Side-chain substitutions in a minibinder for an AraC effector-binding domain

A site that mixes hydrophobic side chains, charged groups and exposed backbone poses a chemical problem: a binder must cover the greasy surface without leaving polar groups stripped of water and unpartnered. The target here, an AraC effector-binding domain-containing protein from Vagococcus, presents such a site to a 94-residue minibinder, which meets it mainly through helix 2.

The target sequence is: MKELTQKEKCIKGLKIRTDNQSINEIIGLWQKVPEMELSGEIFAVYSNYESDHTGKYDLLIGNSESTEENQVIINKGKYLVFELPSALPEKIGEVWQKIWSDESIYEKRLFTTDFEHYLTDGSGKIYLAIK

The starting binder sequence is: SVKEEANKEFDAIKDKLLAKVKKLAEEGKLSEKEFVLLARVAYLKIQQLYQNAINRNPESELVAFLKSPEFKKKQKKVFDEIADFVKGYLKSKQ

Modelled complex:
Amino acid sequence: MKELTQKEKCIKGLKIRTDNQSINEIIGLWQKVPEMELSGEIFAVYSNYESDHTGKYDLLIGNSESTEENQVIINKGKYLVFELPSALPEKIGEVWQKIWSDESIYEKRLFTTDFEHYLTDGSGKIYLAIK
Amino acid sequence: SVKEEANKEFDAIKDKLLAKVKKLAEEGKLSEKEFVLLARVAYLKIQQLYQNAINRNPESELVAFLKSPEFKKKQKKVFDEIADFVKGYLKSKQ
């Protein structure tokens, strides 16, 4: 994992208010993504946290070129970045489990905007906003 | 049995994923990105299966099986096999 400074970025897409226990809501959102016909890269952005990863948050899926009305601003700042050669869901899930179980990562996290970045070649990255 | 019921639900999720992948391939719309998106939905449904089992009885035989190396190995094998199919398909179209 690496640290880098991210510029502010606007992502437009479909948005829900949910939590990690409301899996049916998250499934519903992801099932709509093919219908959006997004070209290029896709972002799944976690924002507006009620507290930490155990509480409610907004989840928006889209990209910068989407025609959807909802948007989210990925905050500028420092991020912890996890790179995945394959963004297959098991691999993404393994990274999140590592993040959630690591107290030193938890203490660094801002819980402002975090995101998953899905590249067209099937690779991915996870960005965590940090202090 | 608990194992047979869990595998049956998993196989249903797997069959839906495979059907959608094959449909996209037939339509000429399959890509690495599109496969990752479909795989994401299938994975979430498996997580829902697990969460539902925990919510009903966290100490059940079902929860123990879903956590087992046997079940995790089955998941990995299935997703790897479908990923290999997608890789072969995309190579043949290039």
């Amino acid at each position: 994992m690496k640290e880098l400074t991210q510029k502010e970025k606007c992502i437009k897409g479909l948005k829900i208010r949910t939590d990690n226990q409301s899996i049916n809501e998250i499934i519903g959102l992801w099932q709509k993504v093919p219908e959006m016909e997004l070209s290029g890269e896709i972002f799944a952005v976690y924002s507006n946290y009620e507290s930490d990863h155990t509480g409610k948050y907004d989840l928006l899926i889209g990209n910068s070129e989407s025609t959807e009305e909802n948007q989210v601003i990925i905050n500028k700042g420092k991020y912890l970045v996890f790179e995945l050669p394959s963004a297959l869901p098991e691999k993404i899930g393994e990274v999140w489990q590592k993040i959630w179980s690591d107290e030193s990562i938890y203490e660094k996290r801002l819980f402002t905007t975090d995101f998953e970045h899905y590249l067209t070649d099937g690779s991915g990255k996870i960005y965590l906003a940090i202090k | 049995s608990v194992k047979e019921e869990a595998n049956k639900e998993f196989d249903a999720i797997k069959d839906k994923l495979l059907a959608k992948v094959k449909k996209l391939a037939e339509e000429g719309k399959l890509s690495e990105k599109e496969f990752v998106l479909l795989a994401r939905v299938a994975y979430l449904k498996i997580q829902q299966l697990y969460q539902n089992a925990i919510n009903r009885n966290p100490e059940s035989e079902l929860v123990a099986f879903l956590k087992s190396p046997e079940f995790k190995k089955k998941q990995k094998k299935v997703f790897d096999e479908i990923a290999d199919f997608v890789k072969g398909y995309l190579k043949s179209k290039q």

Every structure and every verdict on binding comes from a computed prediction, not a measurement. Each mutant carries one binder substitution and is compared with the current lead, the best design up to that point.

The first mutant is Leu37Gly, and its predicted binding is far worse. The binder's Leu37 rests against Trp30, Val33 and Ile42 of the target, whereas the glycine version yields no reliable model of the complex. Removing the side chain probably uncovers this hydrophobic patch, and flexible glycine may also weaken the helix.

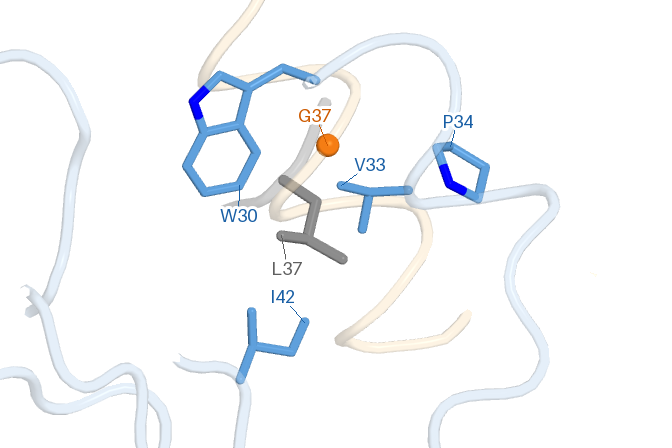
Leu37Gly, with the old side chain in gray, the new residue in orange and target Trp30, Val33, Pro34 and Ile42 in blue. These views use one predicted model apiece and draw its polar contacts as dashes; the discussion ignores those that don't recur across predictions.

Relative to the current lead, Leu44Val is predicted to strongly disfavor complex formation. Two turns along helix 2, Leu44 reaches the target's Ile26, Ile27 and Trp30; with valine, the binder cannot be placed with confidence. Valine is hydrophobic too, so its shorter reach or poorer fit in a helix is the likely cause.

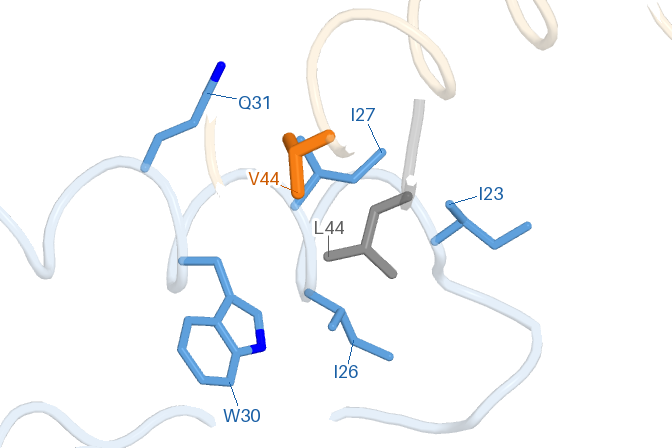
Leu44Val beside target Ile23, Ile26, Ile27, Trp30 and Gln31.

Checked in silico, Ala39Ile looks like a major downgrade. Ala39 sits against the target's Pro89. Isoleucine keeps that contact and adds target Leu88, but the binder's Phe35 loses its own hold on Leu88. The extra bulk seems to displace a neighbor.

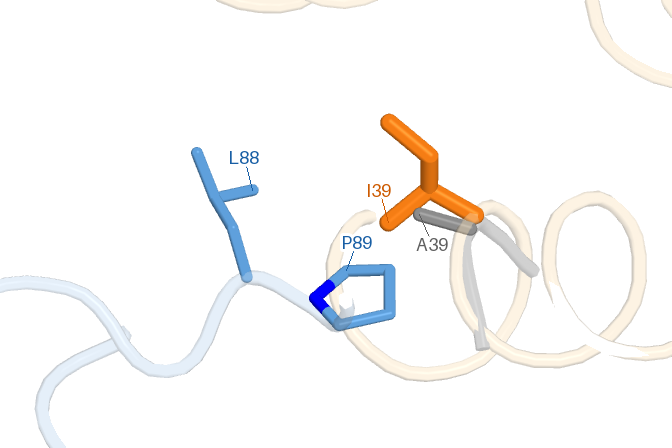
Ala39Ile beside target Leu88 and Pro89.

When you put Arg40Tyr into the binder, predicted affinity falls steeply. Arg40 lies against target Trp30 and forms a salt bridge with target Glu116. Tyrosine touches Trp30 and Pro89, and a hydrogen bond appears between binder Gln48 and target Asn24, but these apparently cannot make up for the lost charge pair.

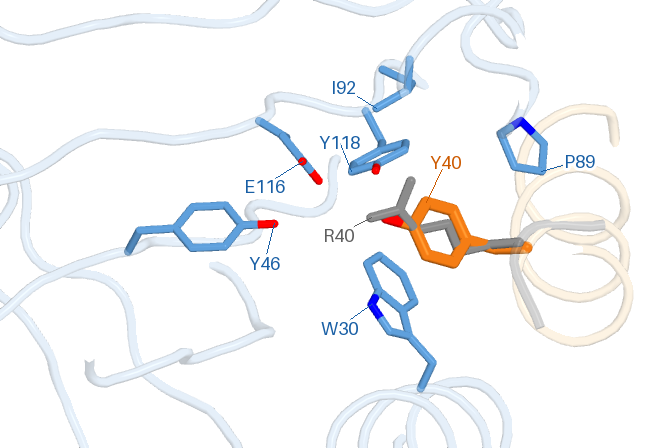
Arg40Tyr among target Trp30, Tyr46, Pro89, Ile92, Glu116 and Tyr118.

With Val36Ile, the modelled affinity of the binder rises. Valine contacts the target's Ala87 and Tyr118, and isoleucine, one carbon larger, keeps both while reaching Leu88. Ala83, on binder helix 4, also comes against Leu88, so better coverage of this target loop is a plausible explanation. This mutant becomes the current lead.

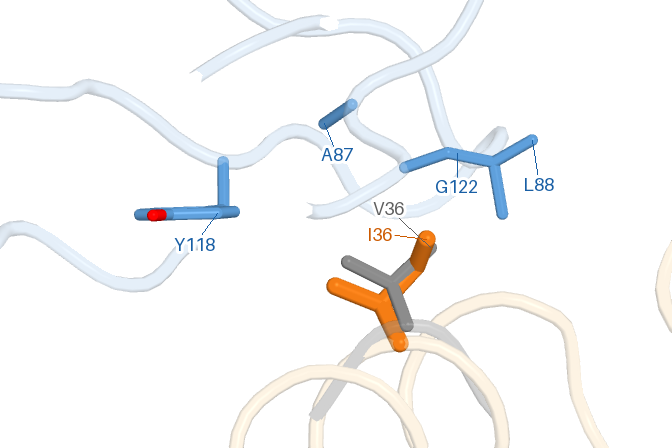
Val36Ile beside target Ala87, Leu88, Tyr118 and Gly122.

Next it is Ala39Ile on the Ile36 background, and predicted binding worsens sharply. Isoleucine again touches target Leu88 as well as Pro89, and this time binder Leu44 loses contact with target Ile23. A loss so far away suggests that bulk at position 39 shifts how the helix sits.

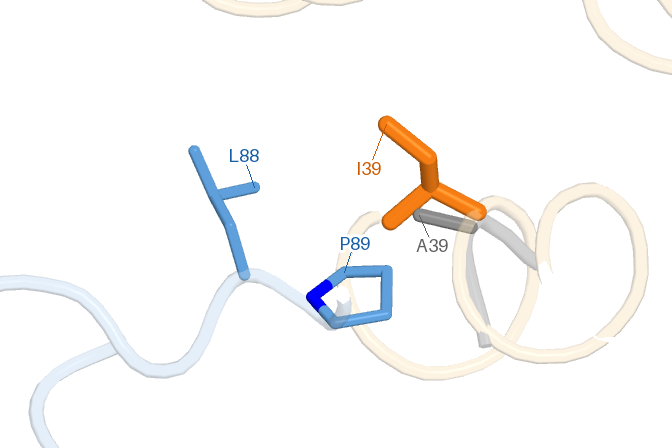
Ala39Ile with target Leu88 and Pro89.

Relative to the current lead, Glu32Ser seems to leave modelled complex formation about the same. Glu32 rests against the target's Asp121, while serine only grazes Thr120, Asp121 and Gly122. Contact between two acidic side chains is probably worth little to begin with. The lead keeps Glu32.

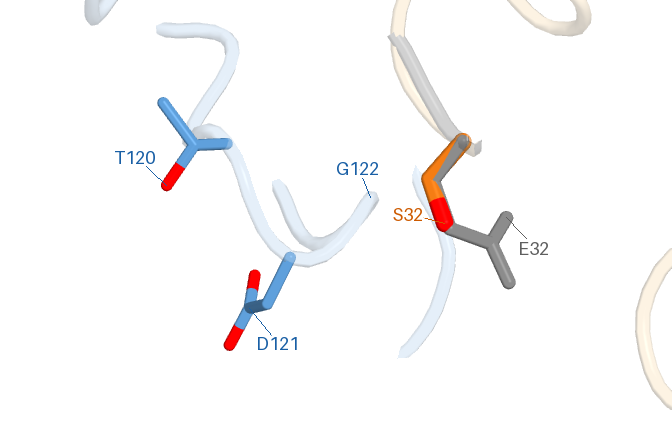
Glu32Ser near target Thr120, Asp121 and Gly122.

Checked in silico, Leu37Tyr looks like an upgrade. Tyrosine retains leucine's contacts with target Trp30, Val33 and Ile42 and extends to Pro34, so the ring probably covers the patch more fully. Elsewhere, binder Gln48 gains a hydrogen bond to the backbone of target Asn24, binder Asp80 gains a salt bridge with target Lys91, and binder Glu32 leaves Asp121. The current lead now carries Val36Ile+Leu37Tyr.

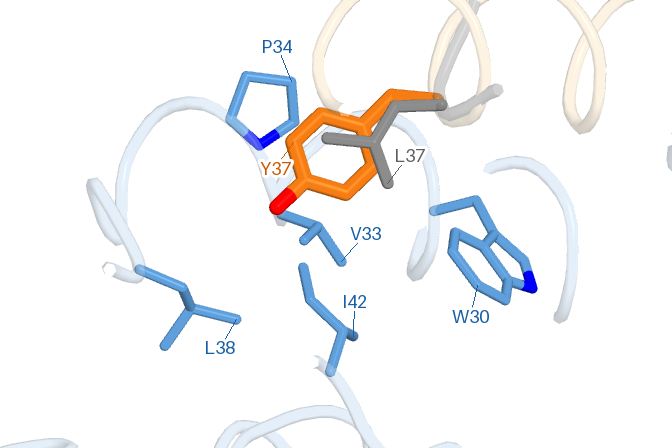
Leu37Tyr among target Trp30, Val33, Pro34, Leu38 and Ile42.

When you put Tyr37Asp into this lead, expected affinity drops a long way. The ring that covers target Trp30, Val33, Pro34 and Ile42 is gone, and no trustworthy bound arrangement emerges. Aspartate is short and costly to bury. Together, the variants at position 37 point to a need for a large, mostly nonpolar side chain.

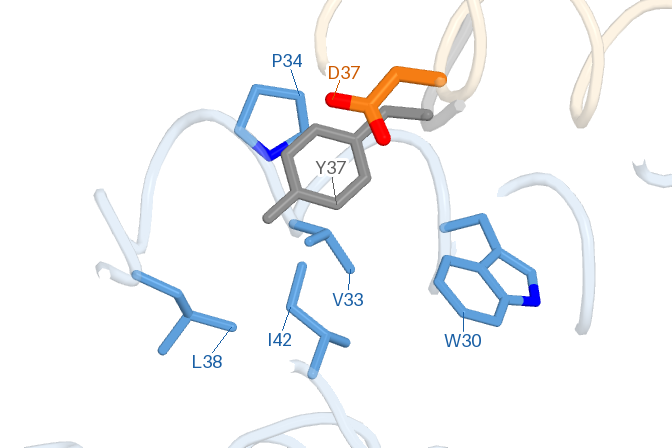
Tyr37Asp among target Trp30, Val33, Pro34, Leu38 and Ile42.

With Gln48Glu, computed affinity stays roughly where it was. Both side chains touch target Ile23, but glutamate lacks the amide's hydrogen donor, and the bond to the backbone of target Asn24 disappears. That bond therefore seems to contribute little. Gln48 stays in the lead.

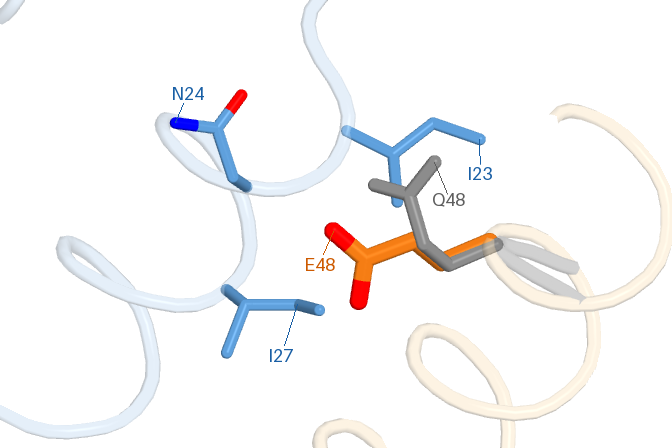
Gln48Glu beside target Ile23, Asn24 and Ile27.

For Ala39Leu, the prediction is that binding worsens greatly. Leucine touches target Pro89 just as alanine does, while binder Phe35 loses target Leu88 and binder Asp80 loses its salt bridge to target Lys91. Leucine suits helices well, so size is the likelier problem it shares with isoleucine here.

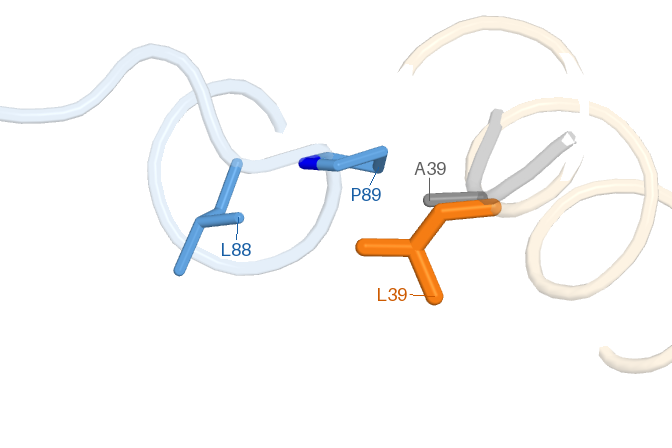
Ala39Leu beside target Leu88 and Pro89.

Relative to the current lead, Lys33Val is predicted to disfavor complex formation heavily. Lys33 hydrogen-bonds to the backbone of the target's loop residues Leu38 and Gly40 and leans on Ile42. Valine touches target Ile42 and Thr120 but cannot make those bonds, which probably accounts for much of the drop. Binder Arg40 also loses target Pro89 and the Asp80 salt bridge breaks, although binder Glu32 returns to target Asp121.

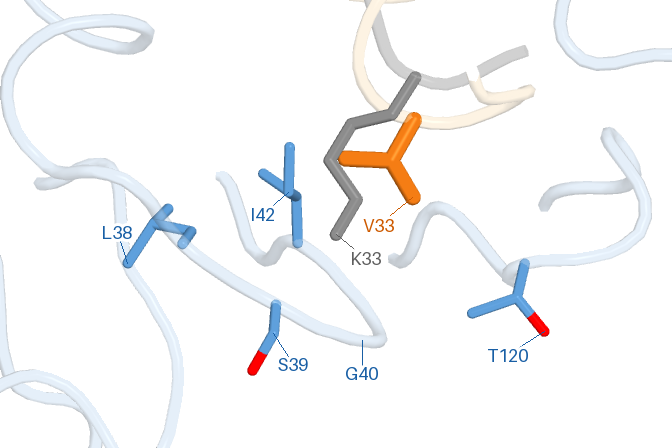
Lys33Val near target Leu38, Ser39, Gly40, Ile42 and Thr120.

Checked in silico, Glu34Trp looks like a wash. The binder's Glu34 hardly reaches the target's Pro34, whereas tryptophan settles against it. Binder Gln51 gains a hydrogen bond to target Gln21, but binder Lys33 loses its bond to the backbone of target Leu38. The gains and the loss may cancel, and the substitution is not kept.

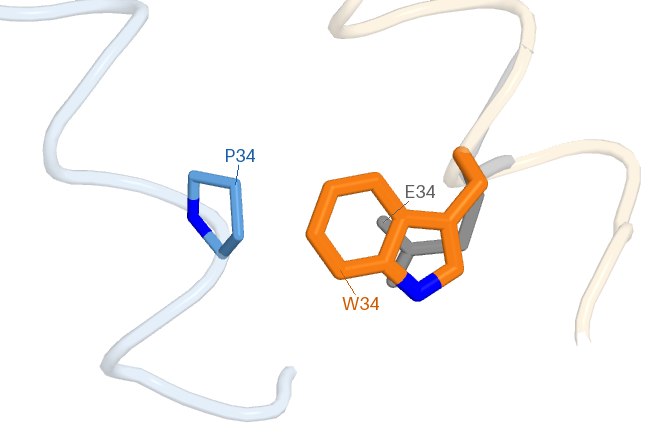
Glu34Trp beside target Pro34.

When you put Val41His into the binder, predicted affinity falls sharply. Val41 nestles against the target's Trp30 and Gln31, and with histidine there is no dependable model to inspect. A larger, more polar ring may simply not fit so close to the target helix.

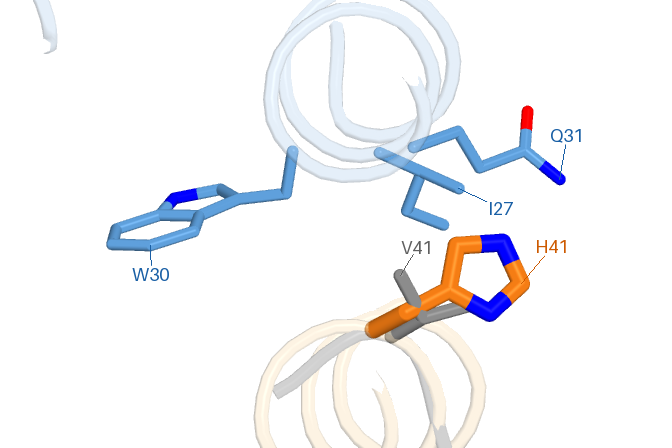
Val41His beside target Ile27, Trp30 and Gln31.

With Gln48Trp, modelled affinity falls by a wide margin. Glutamine touches target Ile23 and bonds to the Asn24 backbone; tryptophan spreads over Ile23, Asn24 and Ile27 without that bond, and binder Asp80 parts from target Lys91. Since glutamate gives up the same hydrogen bond harmlessly, bulk is the better suspect, though the local contacts do not explain the drop.

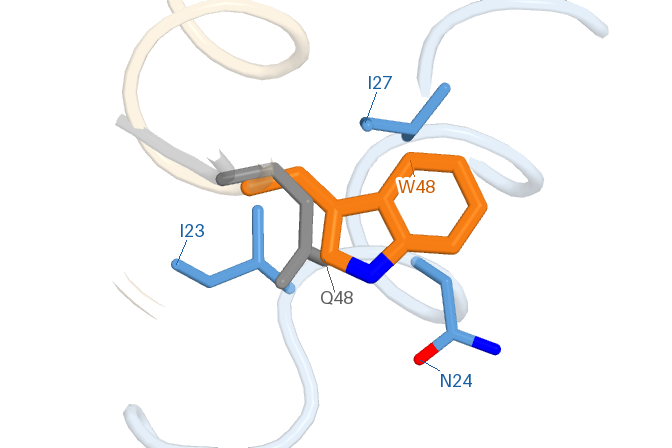
Gln48Trp beside target Ile23, Asn24 and Ile27.

For Arg40Lys, the predicted consequence is that binding improves. In the current lead, Arg40 touches target Trp30 and Pro89, pairs with Glu116 and hydrogen-bonds to Tyr118. Lysine does all the same things, and binder Tyr43 gains contact with target Gly93. The slimmer cation may let the helix settle closer, but the contacts alone do not establish this. The substitution is kept.

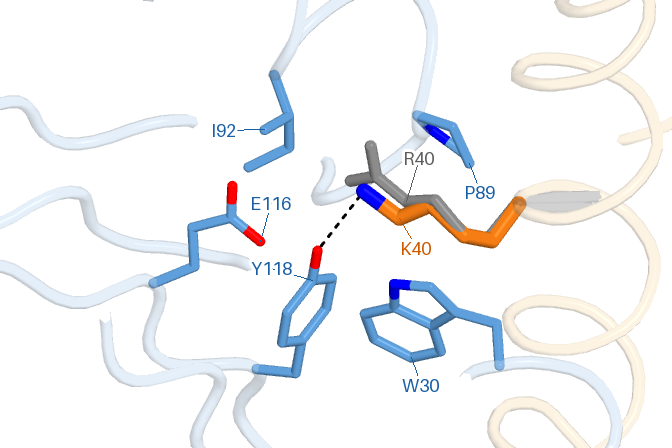
Arg40Lys among target Trp30, Pro89, Ile92, Glu116 and Tyr118.

The best design overall is Val36Ile+Leu37Tyr+Arg40Lys, which has a confidently modelled interface and is predicted to bind far better than the start.

Its sequence is: SVKEEANKEFDAIKDKLLAKVKKLAEEGKLSEKEFIYLAKVAYLKIQQLYQNAINRNPESELVAFLKSPEFKKKQKKVFDEIADFVKGYLKSKQ

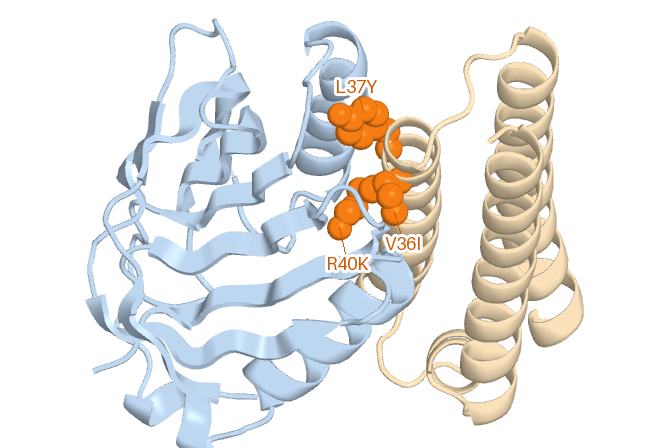
The whole final complex, with the target in pale blue, the binder in pale orange and the side chains of Ile36, Tyr37 and Lys40 as orange spheres.

For this target, the predictions favor a binder helix that lays a hydrophobic face around the target's Trp30. That means a large side chain at binder position 37, with tyrosine the best tried, a compact valine at 41 and the reach of leucine at 44. Isoleucine is preferred to valine at 36, although in the final model it retains only its contact with target Tyr118.

They also favor two positive side chains on the binder: Lys33 to bond with the target's loop backbone, and Lys40 to pair with target Glu116. Binder position 39 is best left small against target Pro89, while positions 32, 34 and 48 each tolerate at least one change without gain. The predictions argue against glycine or aspartate at 37, shortening 44, histidine at 41, uncharged replacements at 33 or 40, and added bulk at 39 or 48, even where the larger residue touches more of the target.